Changing a nanobody against a luciferase-like protein

The target is a luciferase-like domain-containing protein from Acidimicrobiales.

Target sequence: MVNWLSVEDTTRVTAIVRGAAAAAGRPEPELVARLFVCPSTERDLVLAQAKRLVAAYVNVPVYRAFHEWIGRTEVLGEHWERWDAGDRAGSLEAMPDEVVDDLLVHGSPDECRAHLDRYVAAGITTPVLSIVPLAGVDVDAAVRDLAPTGNR

Starting nanobody, numbered sequentially along the chain: QVQLQESGGGLVQAGGSLRLSCAASGNISIILGMGWYRQAPGKEREFVAGIFSEENKHYADSVKGRFTISRDNAKNTVYLQMNSLKPEDTAVYYCAVLALERPNLFDMKQYWGQGTQVTVSS

Folding the sequences together gives this model.
């Protein structure tokens, strides 16, 4: 299971990693992160399909602990309550759209590039893009549409 | 390999206070966060409080306003100040640490202490 961080999560974690490297007298580290991207403007369909993936992620014990400690207990509280009770359909209904928006890069190609730029600004030095083919997104087209105007 | 040592548990009357501490030692690359969970007999383990940074402290609803988490980064030690204790706070309290084992890859791992008993009598 790969670690799936928002831009805000990434900012906090990179600050800790860089602070530790500086305290040890080591050079600024290369930071490699997998970023999940679904370039589609069909928002309702993307959210409906993505909630299953996000639910699977936030219920892995180590990742659940991370989200509890970083402060998502209020926004994910109802989702986790229903999940723990075995109400899987209800838990997906209780998954907030905003959590999906924070974790999954989606929207038009321009919106996706802007979101990816925020990850780089948060401290990612080597983004590894994973195209998530939700809402009928074609992977080859997505790679082409997300190509930068400059060097990647 | 990380070792967690809890201390500060015990027996206290309702309305009283206890302070738990947990020191992390061993081969730790980077500690992201430290926290406390508890488990009462016959119940599942539940989140109590967690601290990621001084600006990022979070509590279960059942303990908000009564418990305070704090961290001494120089000692890799987390504390839980428990005030206004109630009989329902009776549980084994477990220290937990969230760490990065390979920091440049963001690979998280969670470590647990052996637990310390807190008993609140009426």
């Amino acid at each position: 299971m790969v670690n799936w961080l928002s831009v805000e999560d990434t900012t906090r974690v990179t600050a800790i990693v860089r602070g530790a490297a500086a305290a040890a007298g080591r050079p600024e580290p290369e930071l490699v992160a997998r970023l999940f991207v679904c370039p589609s403007t069909e928002r309702d369909l993307v959210l409906a399909q993505a909630k299953r993936l996000v639910a699977a992620y936030v219920n892995v014990p180590v990742y659940r602990a991370f989200h509890e400690w970083i402060g998502r207990t209020e926004v994910l509280g109802e989702h986790w309550e229903r999940w723990d009770a075995g109400d899987r359909a209800g838990s997906l209904e209780a998954m907030p759209d905003e959590v999906v928006d924070d974790l999954l890069v989606h929207g038009s190609p321009d919106e996706c590039r802007a979101h990816l730029d925020r990850y780089v600004a948060a401290g990612i030095t080597t983004p590894v893009l994973s195209i998530v083919p939700l809402a009928g997104v074609d992977v080859d087209a997505a790679v082409r549409d997300l190509a930068p105007t400059g060097n990647r | 390999q990380v070792q967690l040592q809890e201390s500060g548990g015990g027996l206290v009357q309702a309305g009283g206070s206890l302070r738990l501490s947990c020191a992390a030692s061993g081969n730790i690359s980077i500690i992201l966060g430290m926290g406390w969970y508890r488990q009462a007999p016959g119940k599942e383990r539940e989140f109590v409080a967690g601290i990621f940074s001084e600006e990022n402290k979070h509590y279960a609803d059942s303990v908000k306003g009564r418990f305070t988490i704090s961290r001494d980064n120089a000692k890799n030690t987390v504390y839980l100040q428990m005030n206004s204790l109630k009989p329902e706070d009776t549980a084994v309290y477990y220290c937990a640490v969230l760490a990065l084992e390979r920091p440049n890859l963001f690979d998280m791992k969670q470590y647990w202490g052996q637990g310390t008993q807190v008993t609140v009598s009426s």

All structures and binding outcomes here are computational predictions, not measurements.

Step 1. Binder H58, in CDR2, rests against target W69, I70 and G71 and hydrogen-bonds to the backbone of the last two. Is H58N a good or bad idea for binding?

Result: A good idea; predicted affinity rises, and H58N becomes the current lead. N58 still touches target G71 but now hydrogen-bonds to the W69 backbone. The smaller amide may fit the end of this helix better than a ring does.

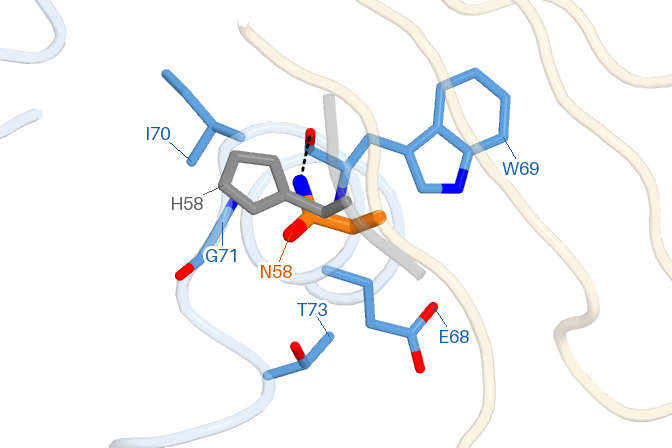
H58N beside target W69, I70 and G71, with the old side chain gray, the new one orange and target residues blue. Throughout, dashed lines are the polar contacts of just the one model drawn; some don't hold up in repeat predictions, and the text doesn't count them.

Step 2. In CDR1, binder I30 touches target V17 and A20, while binder L32 touches V13 and I16. Is the I30L+L32I version a better binder than the current lead?

Result: No, they are predicted to be on par, and the lead stays. L30 adds target I16, while I32 keeps I16 and loses V13. Exchanging these similar hydrophobic side chains seems only to redistribute the packing.

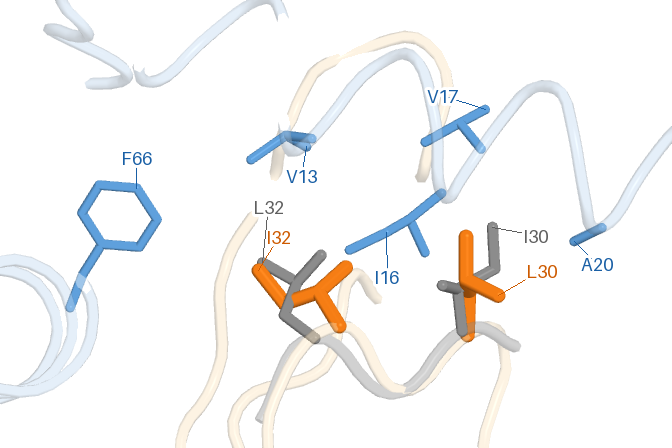
I30L+L32I with target V13, I16, V17 and A20.

Step 3. Binder G33, in CDR1, grazes target W69, and M108, in CDR3, lies against target N3, V62 and F66. Would one expect G33R+M108P to bind less well than the current lead?

Result: Yes, far weaker binding is expected, and both changes are dropped. No reliable bound arrangement emerges, so there are no new contacts to read. Arginine may be too large and proline may distort CDR3, but their effects cannot be separated.

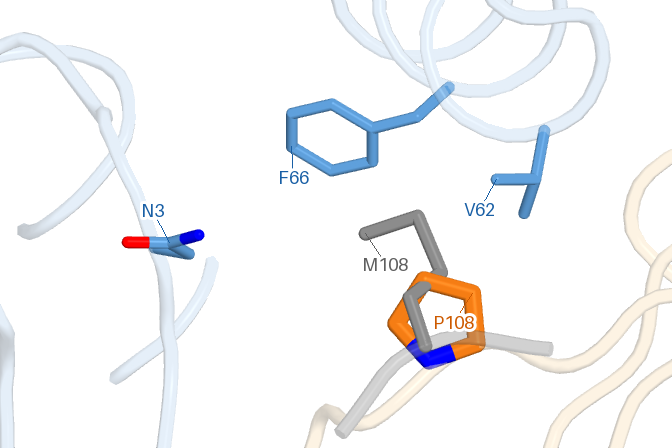
The M108P site with target N3, V62 and F66.

Step 4. Binder Q110, in CDR3, touches target V62. Will Q110L let the binder engage the target more strongly?

Result: Yes, more strongly in the prediction, and Q110L joins the lead. L110 keeps target V62 and also reaches A65 and W69. This face of the helix is nonpolar, so leucine probably suits it better than a polar amide.

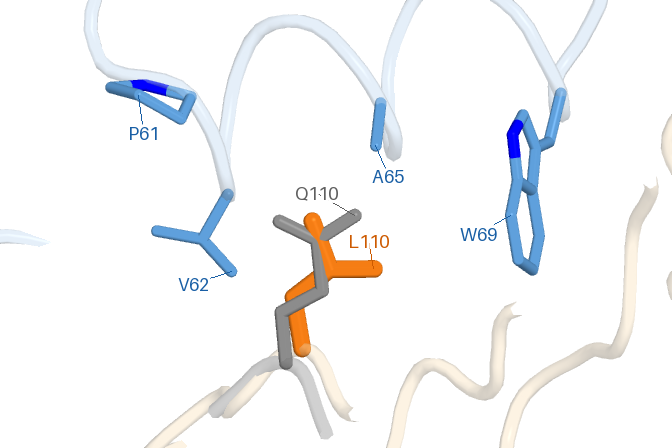
Q110L with target P61, V62, A65 and W69.

Step 5. Binder P103, in CDR3, sits against target V17. What is the expected outcome of P103T relative to the current lead?

Result: Binding is likely comparable, so proline stays. T103 finds no consistent partner, and the backbone hydrogen bonds from binder N104 to target V32 and binder F106 to target N3 disappear. The contacts do not explain why these losses cost so little.

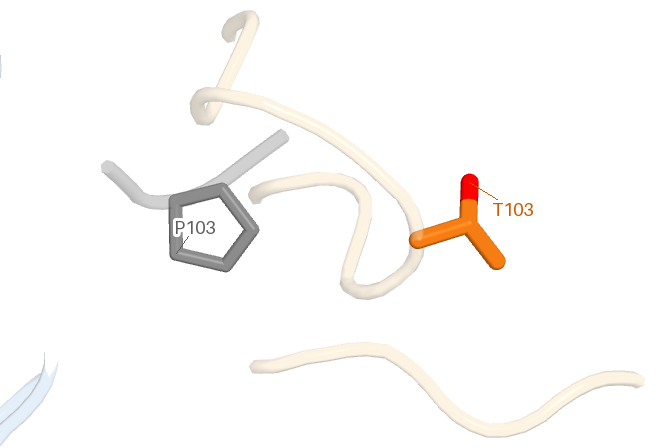
P103T with the old binder overlaid on the new pose and no target residue near enough to draw.

Step 6. Binder F106, in CDR3, nestles among target N3, V13, T14, L31, V32, A33 and I124, and its backbone hydrogen-bonds to N3. Is F106Q a good or bad idea?

Result: Neither, really. Predicted binding holds steady, and the lead is unchanged. Q106 leaves the hydrophobic cluster, touches target R34 and hydrogen-bonds to the N3 backbone. Binder L105 now pairs with the backbone of target V32 in place of N104, and touches A33. This rearrangement may compensate for the missing ring.

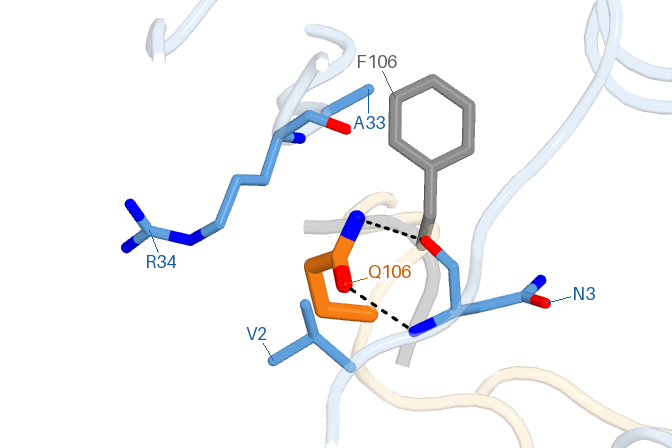
F106Q with target V2, N3, A33 and R34, the old binder overlaid on the new pose.

Step 7. Binder L105, in CDR3, leans on target V32. Does L105F make a better binder than the current lead?

Result: No, the two are predicted to be on par, so leucine remains. F105 touches the same valine, and binder N104 gains contact with target E30, including a hydrogen bond to its backbone. The ring finds no additional partner, which may be why its size brings no benefit.

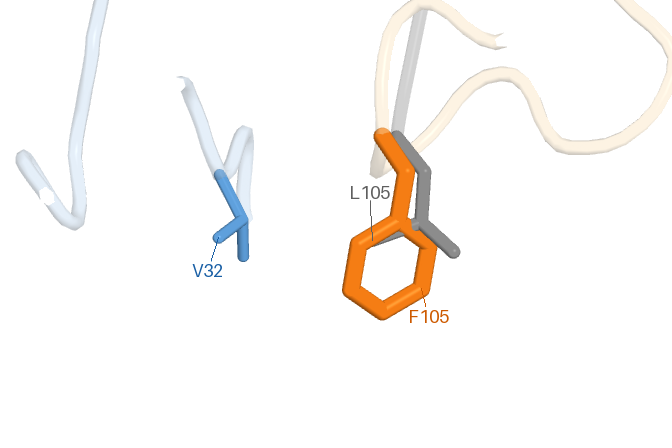
L105F beside target V32.

Step 8. Binder L32 contacts target V13 and I16. Would one expect L32W to bind less well than the current lead?

Result: Yes, weaker binding is expected, and the change is discarded. W32 keeps both partners and adds target F66. However, binder I30 and P103 lose target V17, and binder N104 loses its backbone bond to target V32. The bulky ring probably pushes neighboring parts of the binder out of place.

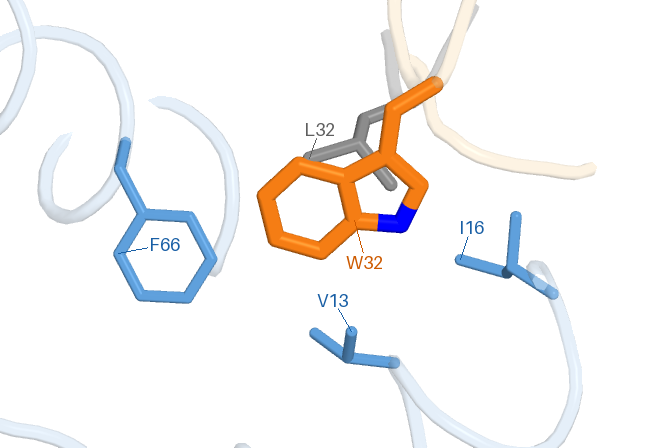
L32W with target V13, I16 and F66.

Step 9. Binder D107, in CDR3, only brushes target M1. Will D107Y let the binder engage more strongly?

Result: No, about as strongly in the prediction, and the lead stands. Y107 merely skims target N3. Neither side chain does much at the interface, which probably explains why trading a charge for a ring matters so little.

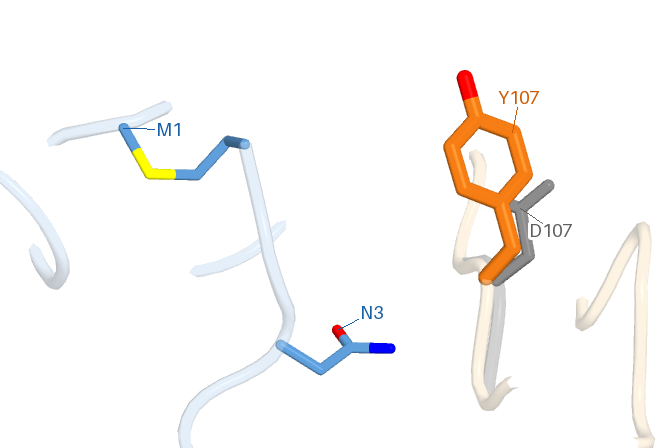
D107Y with target M1 and N3.

Step 10. In CDR2, binder G50 has slight contact with target W69, while F52 lies against F66, W69 and I70. What outcome is expected for G50Y+F52M?

Result: Binding is likely to be greatly impaired, and neither change is kept. The binder shifts, with Y50 against target W69 and M52 against I16. Binder framework residue Y37 loses its hydrogen bonds to target E68 and W69, and binder F47 loses W69. Tyrosine may fill space that W69 needs, though methionine could also contribute.

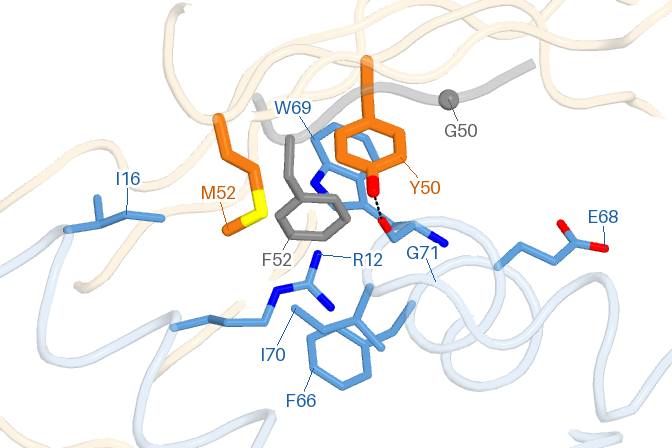
G50Y+F52M with target I16, F66, W69 and I70.

Step 11. Binder F52 touches target F66, W69 and I70, and binder L98, in CDR3, touches F66 and W69. Is F52I+L98I a good or bad idea?

Result: A good idea; predicted affinity rises, and both changes enter the lead. I52 keeps target W69 and I70, while I98 adds V62 and A65 to its earlier partners. Binder L32 now reaches target F66, and binder L110 exchanges W69 for P61. The isoleucines may fit this hydrophobic helix more closely, but the gain belongs to the pair.

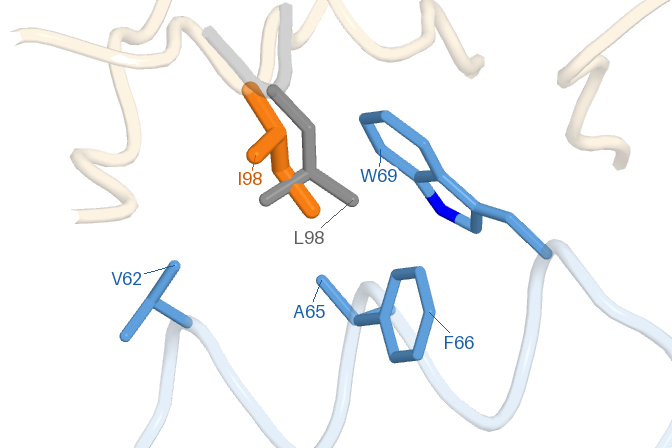
The L98I site with target V62, A65, F66 and W69.

Step 12. Binder L32 now sits against target V13 and F66. Is the L32I version a better binder than the current lead?

Result: No, they are predicted to be on par, so leucine stays. I32 keeps target F66 and trades V13 for I16, apparently an even exchange. Elsewhere, target E74 loses both a salt bridge to binder K64 and an unfavorable approach by binder D61, effects that may offset each other.

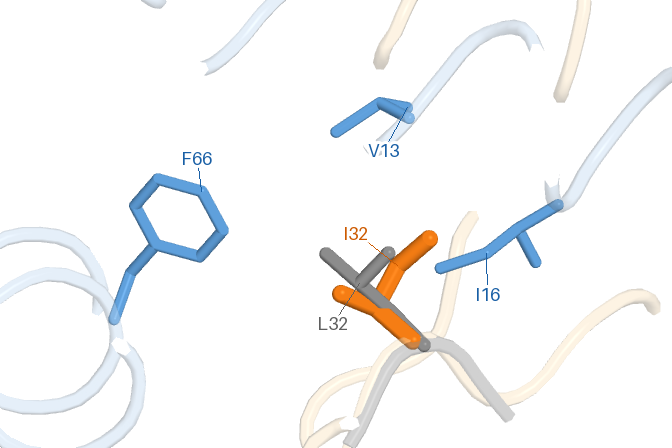
L32I with target V13, I16 and F66.

Step 13. Binder G33 grazes target W69, and binder I98 spans V62, A65, F66 and W69. Would one expect G33S+I98V to bind less well than the current lead?

Result: Yes, much weaker binding is expected, and the pair is set aside. S33 presses against target W69, and V98 retains only W69. Valine may be too short to cover the helix, serine may crowd the tryptophan, or both.

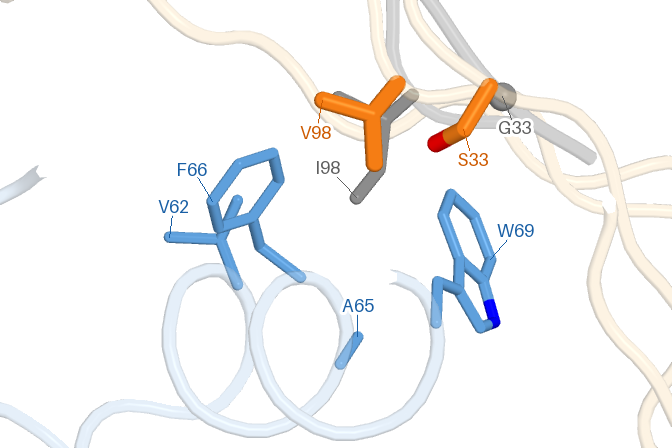
G33S+I98V with target V62, A65, F66 and W69.

Step 14. In the current lead, binder L32 touches target V13 and F66. Will L32V let the binder engage more strongly?

Result: No, about as strongly in the prediction, and the lead is retained. The binder's new valine keeps target F66 but loses V13. Together with the isoleucine and tryptophan results, this suggests that the position accepts modest aliphatic side chains more readily than a large ring.

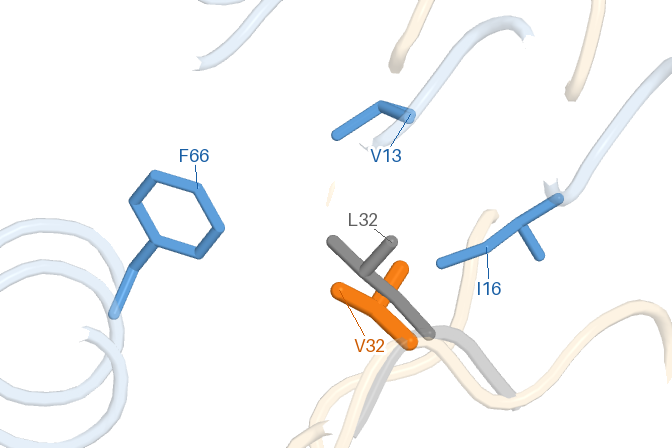
L32V with target V13, I16 and F66.

Step 15. Binder I52 rests on target W69 and I70. What is the expected outcome of I52N relative to the current lead?

Result: Binding is likely impaired, so isoleucine stays. N52 hardly reaches either partner, while binder L32 loses target F66 and binder N56 loses I70. A small polar amide probably cannot cover this nonpolar patch as isoleucine or phenylalanine does.

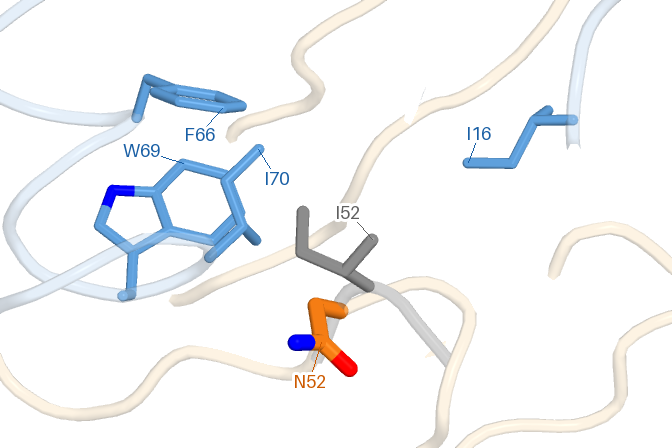
I52N with target I16, F66, W69 and I70.

Step 16. Binder G35, in CDR1, is only just in contact with target W69. Is G35K a good or bad idea?

Result: A bad idea; predicted binding drops sharply, and glycine stays. K35 touches target A65 and W69, hydrogen-bonds to the A65 backbone and forms a salt bridge with E68. Yet binder Y37 and F47 both lose W69. Lysine seems to take up the tryptophan's room, at a cost its new bonds cannot repay.

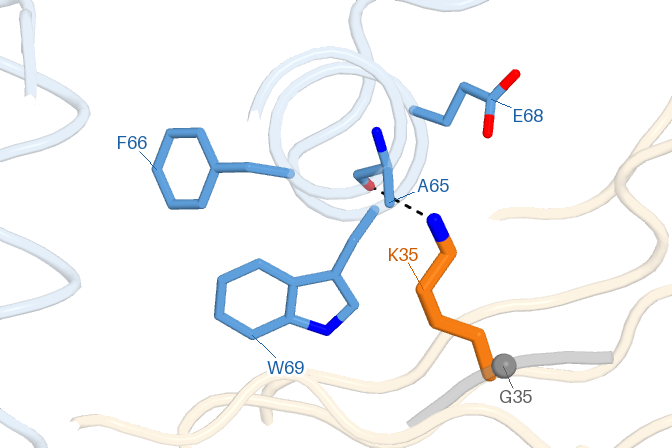
G35K with target A65, F66, E68 and W69.

Step 17. Binder F106 contacts target L5, V13, T14, L31, V32, A33 and I124, with a backbone hydrogen bond to N3. Binder L110 covers target P61, V62 and A65. Does F106Y+L110P make a better binder than the current lead?

Result: No, it is predicted to be a far poorer binder, and neither change is kept. Y106 touches only target V32, and P110 only V62. Since glutamine at binder position 106 also left the cluster without a penalty, proline's lost packing and backbone restriction are plausible causes, but neither change is tested alone.

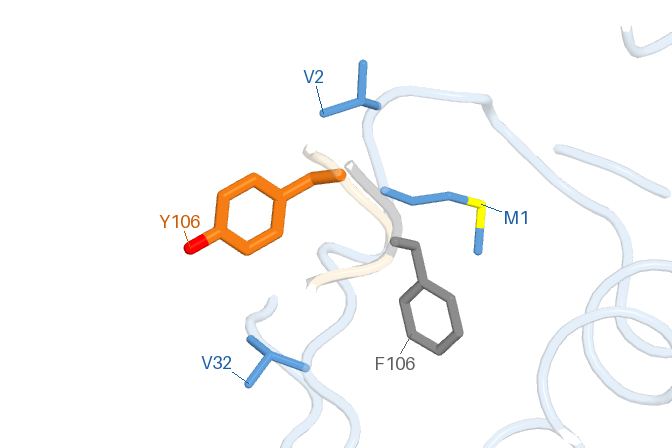
The F106Y site with target M1, V2 and V32, the old binder overlaid on the new pose.

The best design overall carries H58N+Q110L+F52I+L98I. It is predicted to bind far better than the starting nanobody, and its interface is modelled with confidence.

Final sequence: QVQLQESGGGLVQAGGSLRLSCAASGNISIILGMGWYRQAPGKEREFVAGIISEENKNYADSVKGRFTISRDNAKNTVYLQMNSLKPEDTAVYYCAVIALERPNLFDMKLYWGQGTQVTVSS

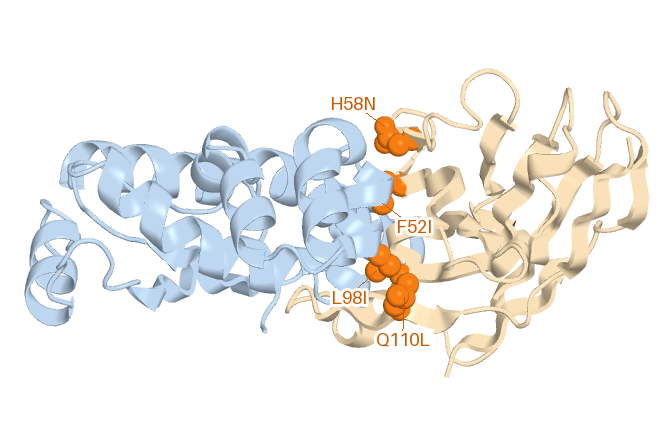
The final complex, with the target pale blue, the binder pale orange and side chains that differ from the start as orange spheres.

The predictions favor a close hydrophobic fit along the target helix from P61 to I70, centered on W69. Binder I52, I98 and L110 supply aliphatic packing, framework Y37 and F47 hold target E68 and W69, and the small amide of binder N58 bonds to the backbone near the helix end.

A second patch, around target V13, V17 and V32, appears more forgiving. Medium-sized aliphatic side chains suit binder positions 30 and 32. Binder F106 fills a hydrophobic cluster there, but single changes at 103, 105, 106 and 107 leave predicted binding about level.

The predictions argue against tryptophan at binder position 32, asparagine at 52 and lysine at 35. They favor leaving room for target W69 with glycine at binder position 35, and probably at 33 and 50, although those two are changed only in pairs. The same caution applies to avoiding valine at 98 and proline at 108 or 110.